Q: What surface of the target does this binder cover?

A: The target is a DnaJ domain-containing protein from a Chloroflexota bacterium, and the binder, an 86-residue miniprotein, spans two regions of it. In one, helices and a connecting loop present aromatic and small nonpolar side chains among lysines and arginines. The other is a long helix rich in arginine. All structures and binding outcomes described here come from computation, not from experiment.

Q: Here is the target sequence: MLDAYDPNELLGIASGASEDEIRKAFRRKAKVVHPDVSNAPDAAEQFTRLKAAHDLLIERLSNPLAPTPEDLYRPAREVSEEEQELILQSHRRRREAEQRRRSRRRAAVKGNARRAQRENDRIRAEMARRRAAYEAQQREQDTGGEWDS

And here is the starting binder: SKDRLYYEIGQELHMKLFGAFRNRDDEDLYIRDVVIDDDGIIVAKFEGGSEFEFDIKTMEVVSADNEDISDEVLKIIKKVLKKFYQ

Predicted structure:
Amino acid sequence: MLDAYDPNELLGIASGASEDEIRKAFRRKAKVVHPDVSNAPDAAEQFTRLKAAHDLLIERLSNPLAPTPEDLYRPAREVSEEEQELILQSHRRRREAEQRRRSRRRAAVKGNARRAQRENDRIRAEMARRRAAYEAQQREQDTGGEWDS
Amino acid sequence: SKDRLYYEIGQELHMKLFGAFRNRDDEDLYIRDVVIDDDGIIVAKFEGGSEFEFDIKTMEVVSADNEDISDEVLKIIKKVLKKFYQ
Repeated sequence: MLDAYDPNELLGIASGASEDEIRKAFRRKAKVVHPDVSNAPDAAEQFTRLKAAHDLLIERLSNPLAPTPEDLYRPAREVSEEEQELILQSHRRRREAEQRRRSRRRAAVKGNARRAQRENDRIRAEMARRRAAYEAQQREQDTGGEWDS
Repeated sequence: SKDRLYYEIGQELHMKLFGAFRNRDDEDLYIRDVVIDDDGIIVAKFEGGSEFEFDIKTMEVVSADNEDISDEVLKIIKKVLKKFYQ
């Protein structure tokens, strides 16, 4: 019996749903499972899993070469590891695409960057210090994290 | 790794922003998506098409299309980054 991750089933929608249908389904379910309103001990995990299902389906609409969860077949207790890898790969592609979109936008709207510069100078210096300390500690203690397999 | 860290930050940001704006009168204020690009820019995209952009490396607001919510969005971003970077 296949008990695999199915993002369409998680969102309660038919296969092949439109972008608007996917977004509406996510929002309707997310309002109920959000940890601010749900008392379930795993509410945040349920919300995150619902979001990941939404993101994979949205990517498939704009990138038909992206792998889908339906392409995965495996025993149910191992579904989350490969599901997580698919999600991470999808997110990486989204990060790269957003960088290209912003580069195009920035080239079109050059000379507009100065308005917030002074407000952020103090904040920038402090948080840069904290990030450097975190990265130094992570290099020593990185075990692949709990999210990794 | 950067991929996993940015994914986790993005998921937390989306969840917090969803909670903060889920019951507003104007559905254009609902968070649609949060993505952090390869340069470390957080991009929060709202249903009405407005965006909020924040640079993790410089800790600067890059762009804020909707000034009415920008202070609350910034507060949430700072709180989440503090969680991940101490």

How do they fit together?

A: The binder's first helix lays His14, Met15 and Phe18 against the target patch around Phe26, Ala30, His34 and Phe47. The binder's strands bring acidic residues, including Asp37, Glu51 and Glu53, up to the target's Arg101, Arg102 and Arg105. Each design makes substitutions in the best binder so far, called the parent, and is compared with it.

Q: What happens with phenylalanine 18 to leucine together with glutamate 51 to glutamine?

A: This design is expected to be a much weaker binder, so the parent stays. On the first helix, Phe18 reaches the target's Phe26, Arg27, Ala30, Lys31, His34 and Phe47, whereas the smaller leucine meets only Ala30 and His34. On the third strand, Gln51 trades salt bridges with target Arg101 and Arg105 for a hydrogen bond to Arg101, though it also removes a negative charge near target Glu98. Either substitution could contribute to the drop.

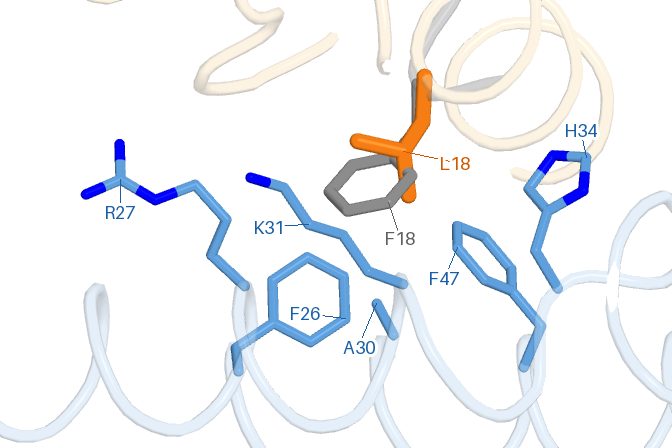
Phenylalanine 18 to leucine, with the old side chain in gray, the new one in orange and target residues, including Phe26, Ala30, His34 and Phe47, in blue. The close-ups each come from a single predicted structure, whose polar contacts are dashed; a bond that most other predictions lack is treated as absent in the text.

Q: What about isoleucine 41 to valine?

A: It is predicted to be neutral and is not kept. Both side chains rest against the target's Arg102 from the second strand. The binder's Val35 loses touch with target Arg95, but shortening position 41 by one carbon appears to matter little.

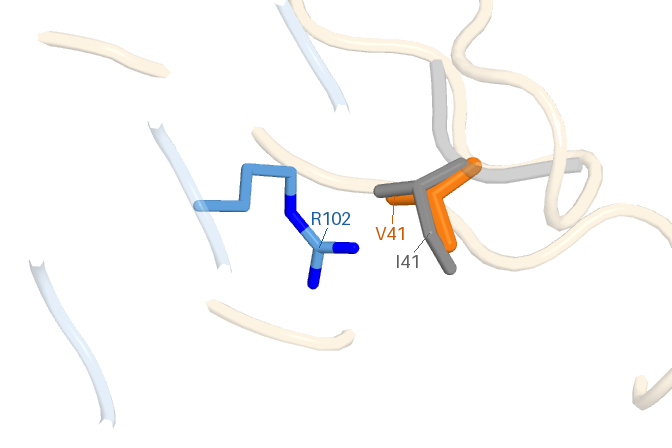
Isoleucine 41 to valine, beside target Arg102.

Q: And methionine 15 to phenylalanine?

A: That is predicted to impair binding severely, and it is dropped. Met15, on the first helix, lies against the target's His34, Pro35, Ala44 and Phe47 and makes a backbone hydrogen bond to His34. Phenylalanine loses that bond and the Pro35 contact, and the binder's Phe18 parts from target Phe26. A new hydrogen bond from binder His14 to target Lys51 does not compensate. The rigid ring probably cannot follow a contour that flexible methionine can.

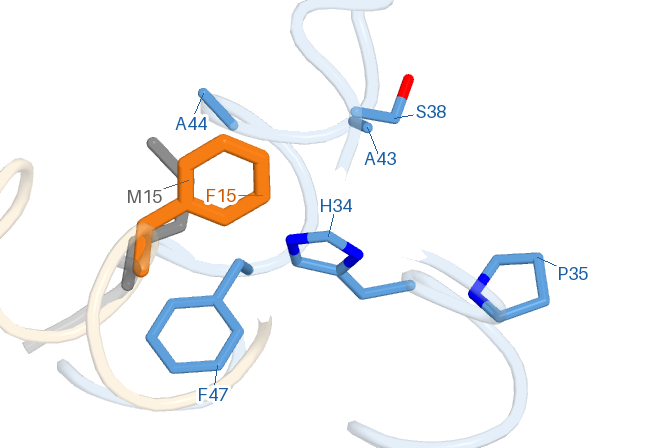
Methionine 15 to phenylalanine, with target His34, Pro35, Ala44 and Phe47.

Q: How does phenylalanine 18 to leucine fare alongside isoleucine 41 to tyrosine?

A: The pair is predicted to be strongly deleterious, leaving the parent in place. Leu18 retains only the target's Ala30 and Phe47, and the binder's His14 loses its own contact with Phe47. Tyr41 leans on target Arg102 just as isoleucine does. The lost packing points toward position 18, although this design cannot separate the two substitutions.

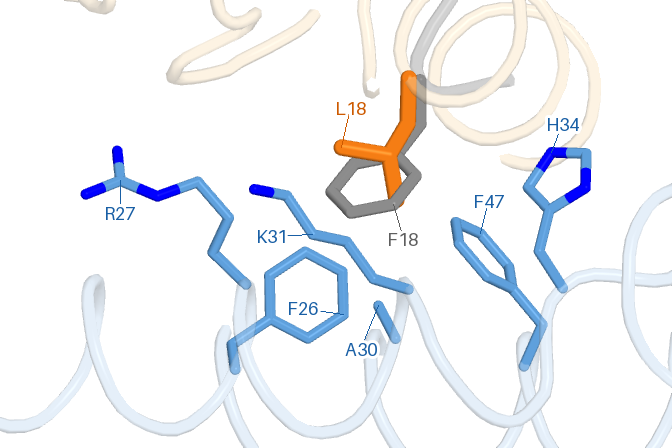
Phenylalanine 18 to leucine, among target Phe26, Arg27, Ala30, Lys31, His34 and Phe47.

Q: What does phenylalanine 18 to arginine do?

A: It is predicted to diminish binding sharply and is discarded. The modelled complex is too uncertain for its contacts to be read. Plausibly, a positive charge is unwelcome in a largely nonpolar site bordered by the target's Arg27 and Lys31.

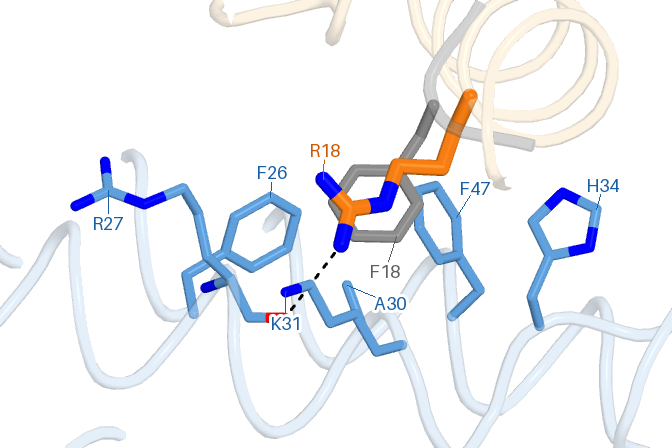
Phenylalanine 18 to arginine, with target Phe26, Arg27, Lys31 and Phe47.

Q: What about glutamate 60 to tyrosine with glutamine 86 to aspartate?

A: The design is expected to bind about as well as the parent, which stays. Position 60 is on the fourth strand and position 86 ends the chain, and neither holds a lasting contact with the target before or after. Elsewhere, binder Asp39 gains a salt bridge to target Arg106 while the binder's Val35 and Glu53 lose some packing.

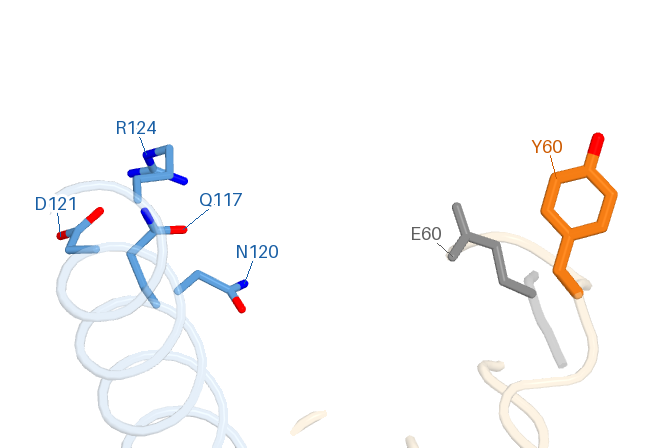
Glutamate 60 to tyrosine, with target Gln117, Asn120, Asp121 and Arg124.

Q: And arginine 22 to methionine?

A: This is predicted to improve binding, and the design becomes the parent. Arg22, in the loop after the first helix, only grazes the target's Lys31, Asp36 and Val37. Methionine settles against target Lys31 and His34. An uncharged, flexible side chain probably suits the lysine's hydrocarbon stem and the histidine ring better than another positive charge does. The gain comes despite some lost packing elsewhere, including that of binder Phe18 against target His34.

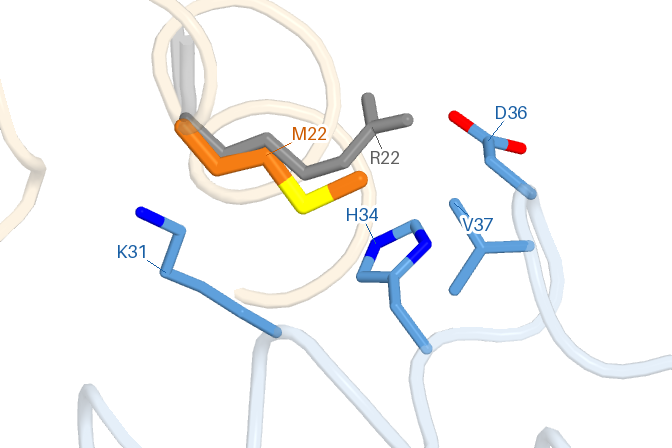
Arginine 22 to methionine, near target Lys31, His34, Asp36 and Val37.

Q: With Met22 in place, what comes of glycine 19 to asparagine?

A: The result is expected to be a far weaker binder and is set aside. Gly19, on the first helix, makes a backbone hydrogen bond to the target's His34. Asparagine also hydrogen bonds to His34 and presses against it, but its neighbours pay. Binder Met15 loses its backbone bond to His34 and its contact with target Pro35, and Met22 comes away from target Lys31. The added side chain seems to crowd a close approach between the proteins.

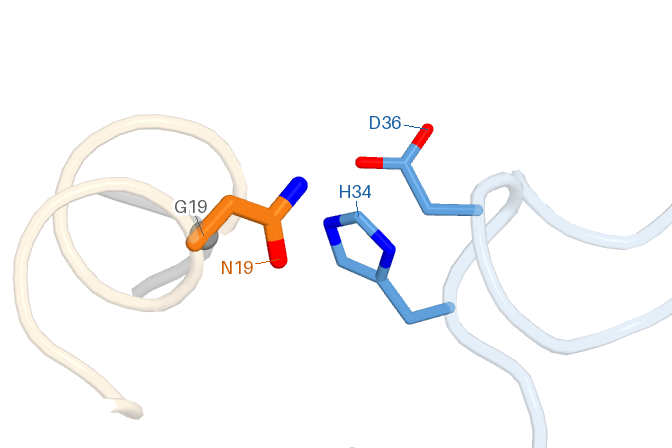
Glycine 19 to asparagine, beside target His34 and Asp36.

Q: How about arginine 32 to glutamine?

A: It is predicted to leave binding essentially unchanged, so the parent keeps Arg32. This first-strand residue lies against the target's Arg23, putting like charges close together. Glutamine preserves the contact without the charge, which suggests that the repulsion costs little overall.

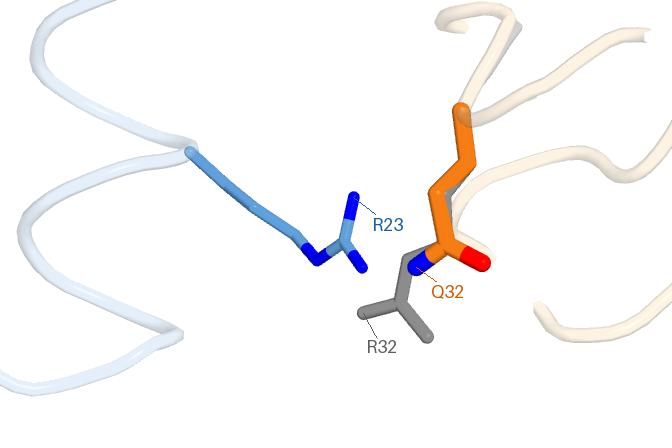
Arginine 32 to glutamine, next to target Arg23.

Q: What follows from aspartate 39 to valine plus isoleucine 41 to valine?

A: Together they are predicted to be neutral, and neither is carried forward. Asp39, in the loop between the first two strands, hydrogen bonds to the target's Gln99, while valine merely brushes Gln99 and Arg102. Val41 maintains the contact with target Arg102. The hydrogen bonding of Asp39 therefore looks dispensable, perhaps because water can satisfy the same groups.

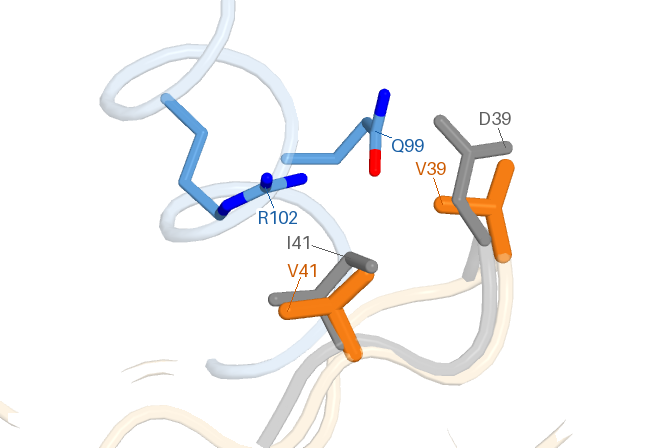
Aspartate 39 to valine and isoleucine 41 to valine, with target Gln99 and Arg102.

Q: What does phenylalanine 18 to leucine do by itself?

A: It is predicted to diminish binding, and Phe18 stays. Leucine touches the target's Ala30, His34 and Phe47 but misses Phe26, Arg27 and Lys31. Binder His14 also loses target Phe47, and binder Asp33 its salt bridge to target Lys51. Being nonpolar is apparently not enough without the ring's breadth. The drop is smaller than in the paired leucine designs, but the parent differs too, so their second substitutions cannot simply be blamed for the gap.

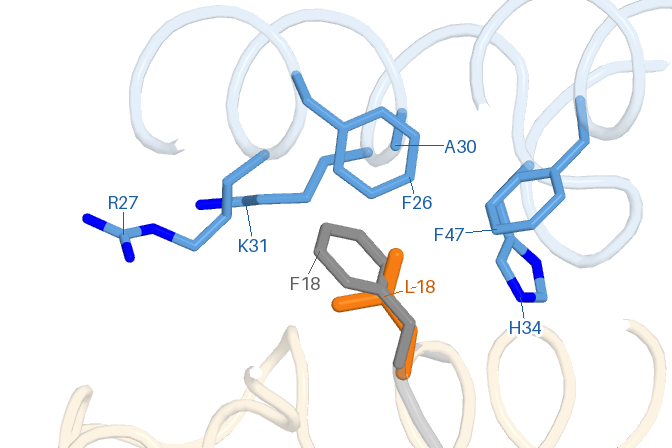
Phenylalanine 18 to leucine, facing target Phe26, Arg27, Ala30, Lys31, His34 and Phe47.

Q: And glycine 19 to threonine?

A: That is predicted to be highly deleterious and is not adopted. Threonine touches the target's His34 and hydrogen bonds to it, while binder Met15 loses both its packing and its backbone bond there. Asparagine disrupts the same bond, so the likely lesson is that position 19 has little room for a side chain, even one that makes contacts of its own.

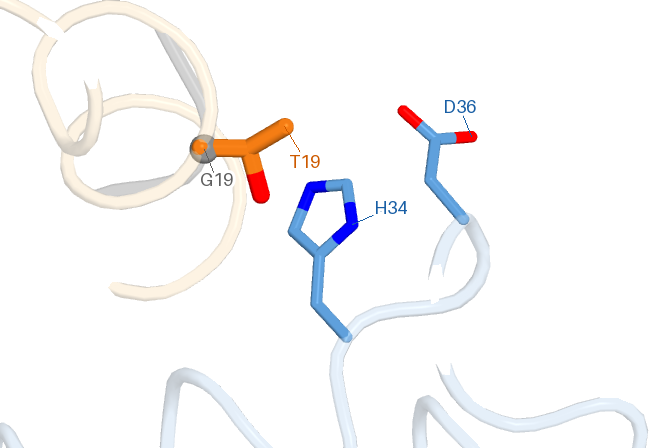
Glycine 19 to threonine, beside target His34 and Asp36.

Q: What about aspartate 38 to histidine with isoleucine 41 to glutamine?

A: The pair is predicted to boost binding, making this design the parent. In the loop, Asp38 has a salt bridge to the target's Arg95 and a backbone hydrogen bond to Gln99, but sits near the negative Glu96. Histidine gives up all of these and rests against Gln99. On the second strand, Gln41 keeps the contact with target Arg102 and adds a hydrogen bond to it. Meanwhile, target Lys51 gains a hydrogen bond with binder Gln11 and loses its salt bridge with binder Asp33. Relief of repulsion and the new hydrogen bonds may both help, but neither substitution is seen alone, so neither can take the credit.

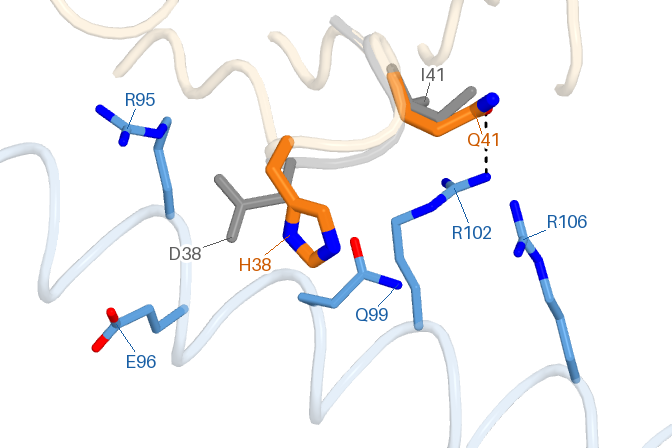
Aspartate 38 to histidine and isoleucine 41 to glutamine, with target Arg95, Glu96, Gln99 and Arg102.

Q: How does glycine 10 to serine fare on that parent?

A: It is predicted to be neutral and is left out. Gly10, on the first helix, has no persistent contact with the target, and serine only skims the target's His91. This position seems to have room for a small side chain but little for it to grip.

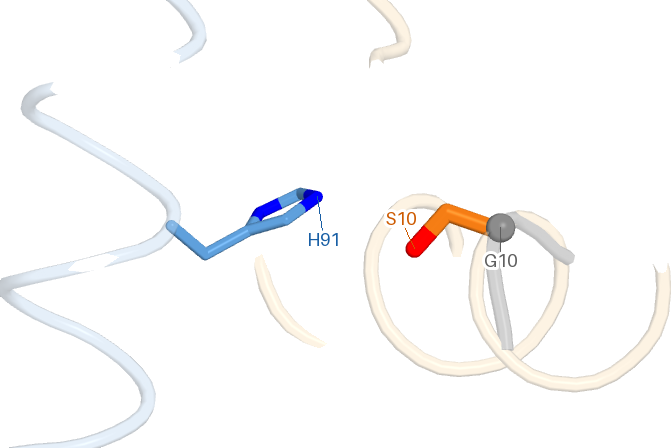
Glycine 10 to serine, near target His91.

Q: And aspartate 37 to glutamate?

A: This is expected to be neither a stronger nor a weaker binder, so the parent stands. From the first strand, either acid touches the target's Gln99 and forms a salt bridge with Arg102. The longer glutamate also lies along Arg102, but contacts lapse elsewhere, including that of binder His38 with Gln99. The extra reach appears to bring no net advantage.

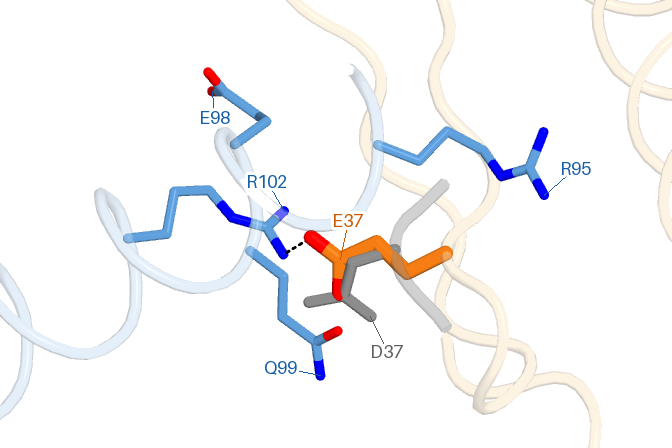
Aspartate 37 to glutamate, with target Arg95, Glu98, Gln99 and Arg102.

Q: What happens with phenylalanine 18 to histidine?

A: It is predicted to impair binding greatly and is rejected. Histidine holds on to the target's His34 and Phe47 but loses Phe26, Arg27, Ala30 and Lys31, and binder Met22 also slips off Lys31. Although aromatic, histidine is smaller and more polar, which probably makes it a poor filler for this site.

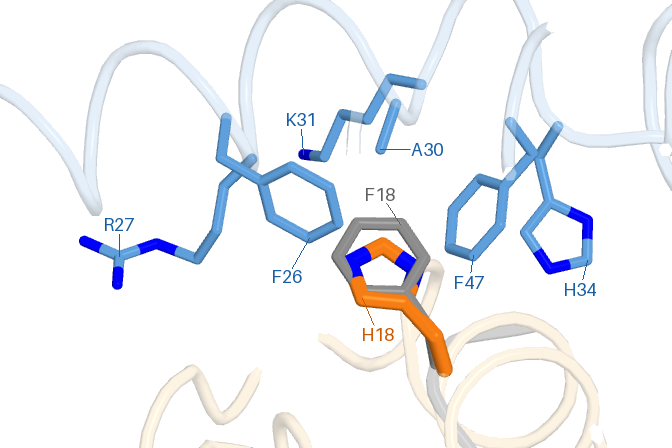
Phenylalanine 18 to histidine, among target Phe26, Ala30, His34 and Phe47.

Q: Where does that leave the binder?

A: The best design overall carries arginine 22 to methionine, aspartate 38 to histidine and isoleucine 41 to glutamine. It is expected to be a much stronger binder than the starting design, and its interface is predicted with confidence.

Its sequence is: SKDRLYYEIGQELHMKLFGAFMNRDDEDLYIRDVVIDHDGQIVAKFEGGSEFEFDIKTMEVVSADNEDISDEVLKIIKKVLKKFYQ

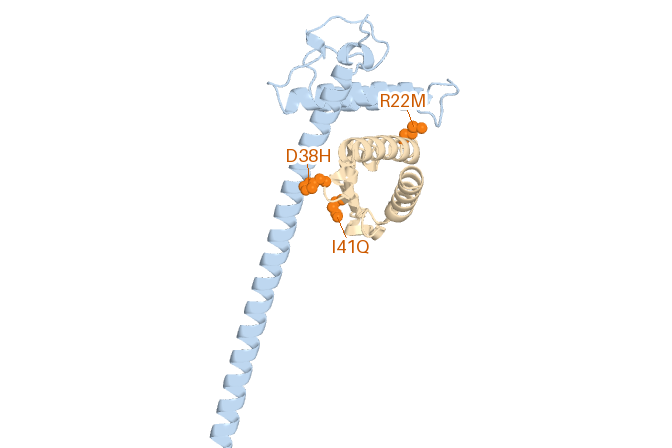
The whole final complex, with the target in pale blue, the binder in pale orange and the side chains that differ from the start as orange spheres.

Q: What does this target want from a binder?

A: The predictions favor a close, mostly nonpolar fit around the target's Phe26, His34 and Phe47. On the binder, that means a broad hydrophobic ring at position 18, flexible methionine at 15, glycine at 19 and methionine in preference to arginine at 22. They disfavor leucine, histidine or arginine at 18, phenylalanine at 15, and asparagine or threonine at 19.

Along the target's arginine-rich helix, the favored design pairs binder His38 with Gln41 and retains salt bridges from Asp3, Asp33, Asp37, Glu51 and Glu53, though the value of each bridge is not isolated. This side appears more tolerant, accepting either acid at binder position 37 and valine at 39 and 41. Overall, the predictions favor adding contacts around the edges of the interface while leaving the fit of Met15, Phe18 and Gly19 intact.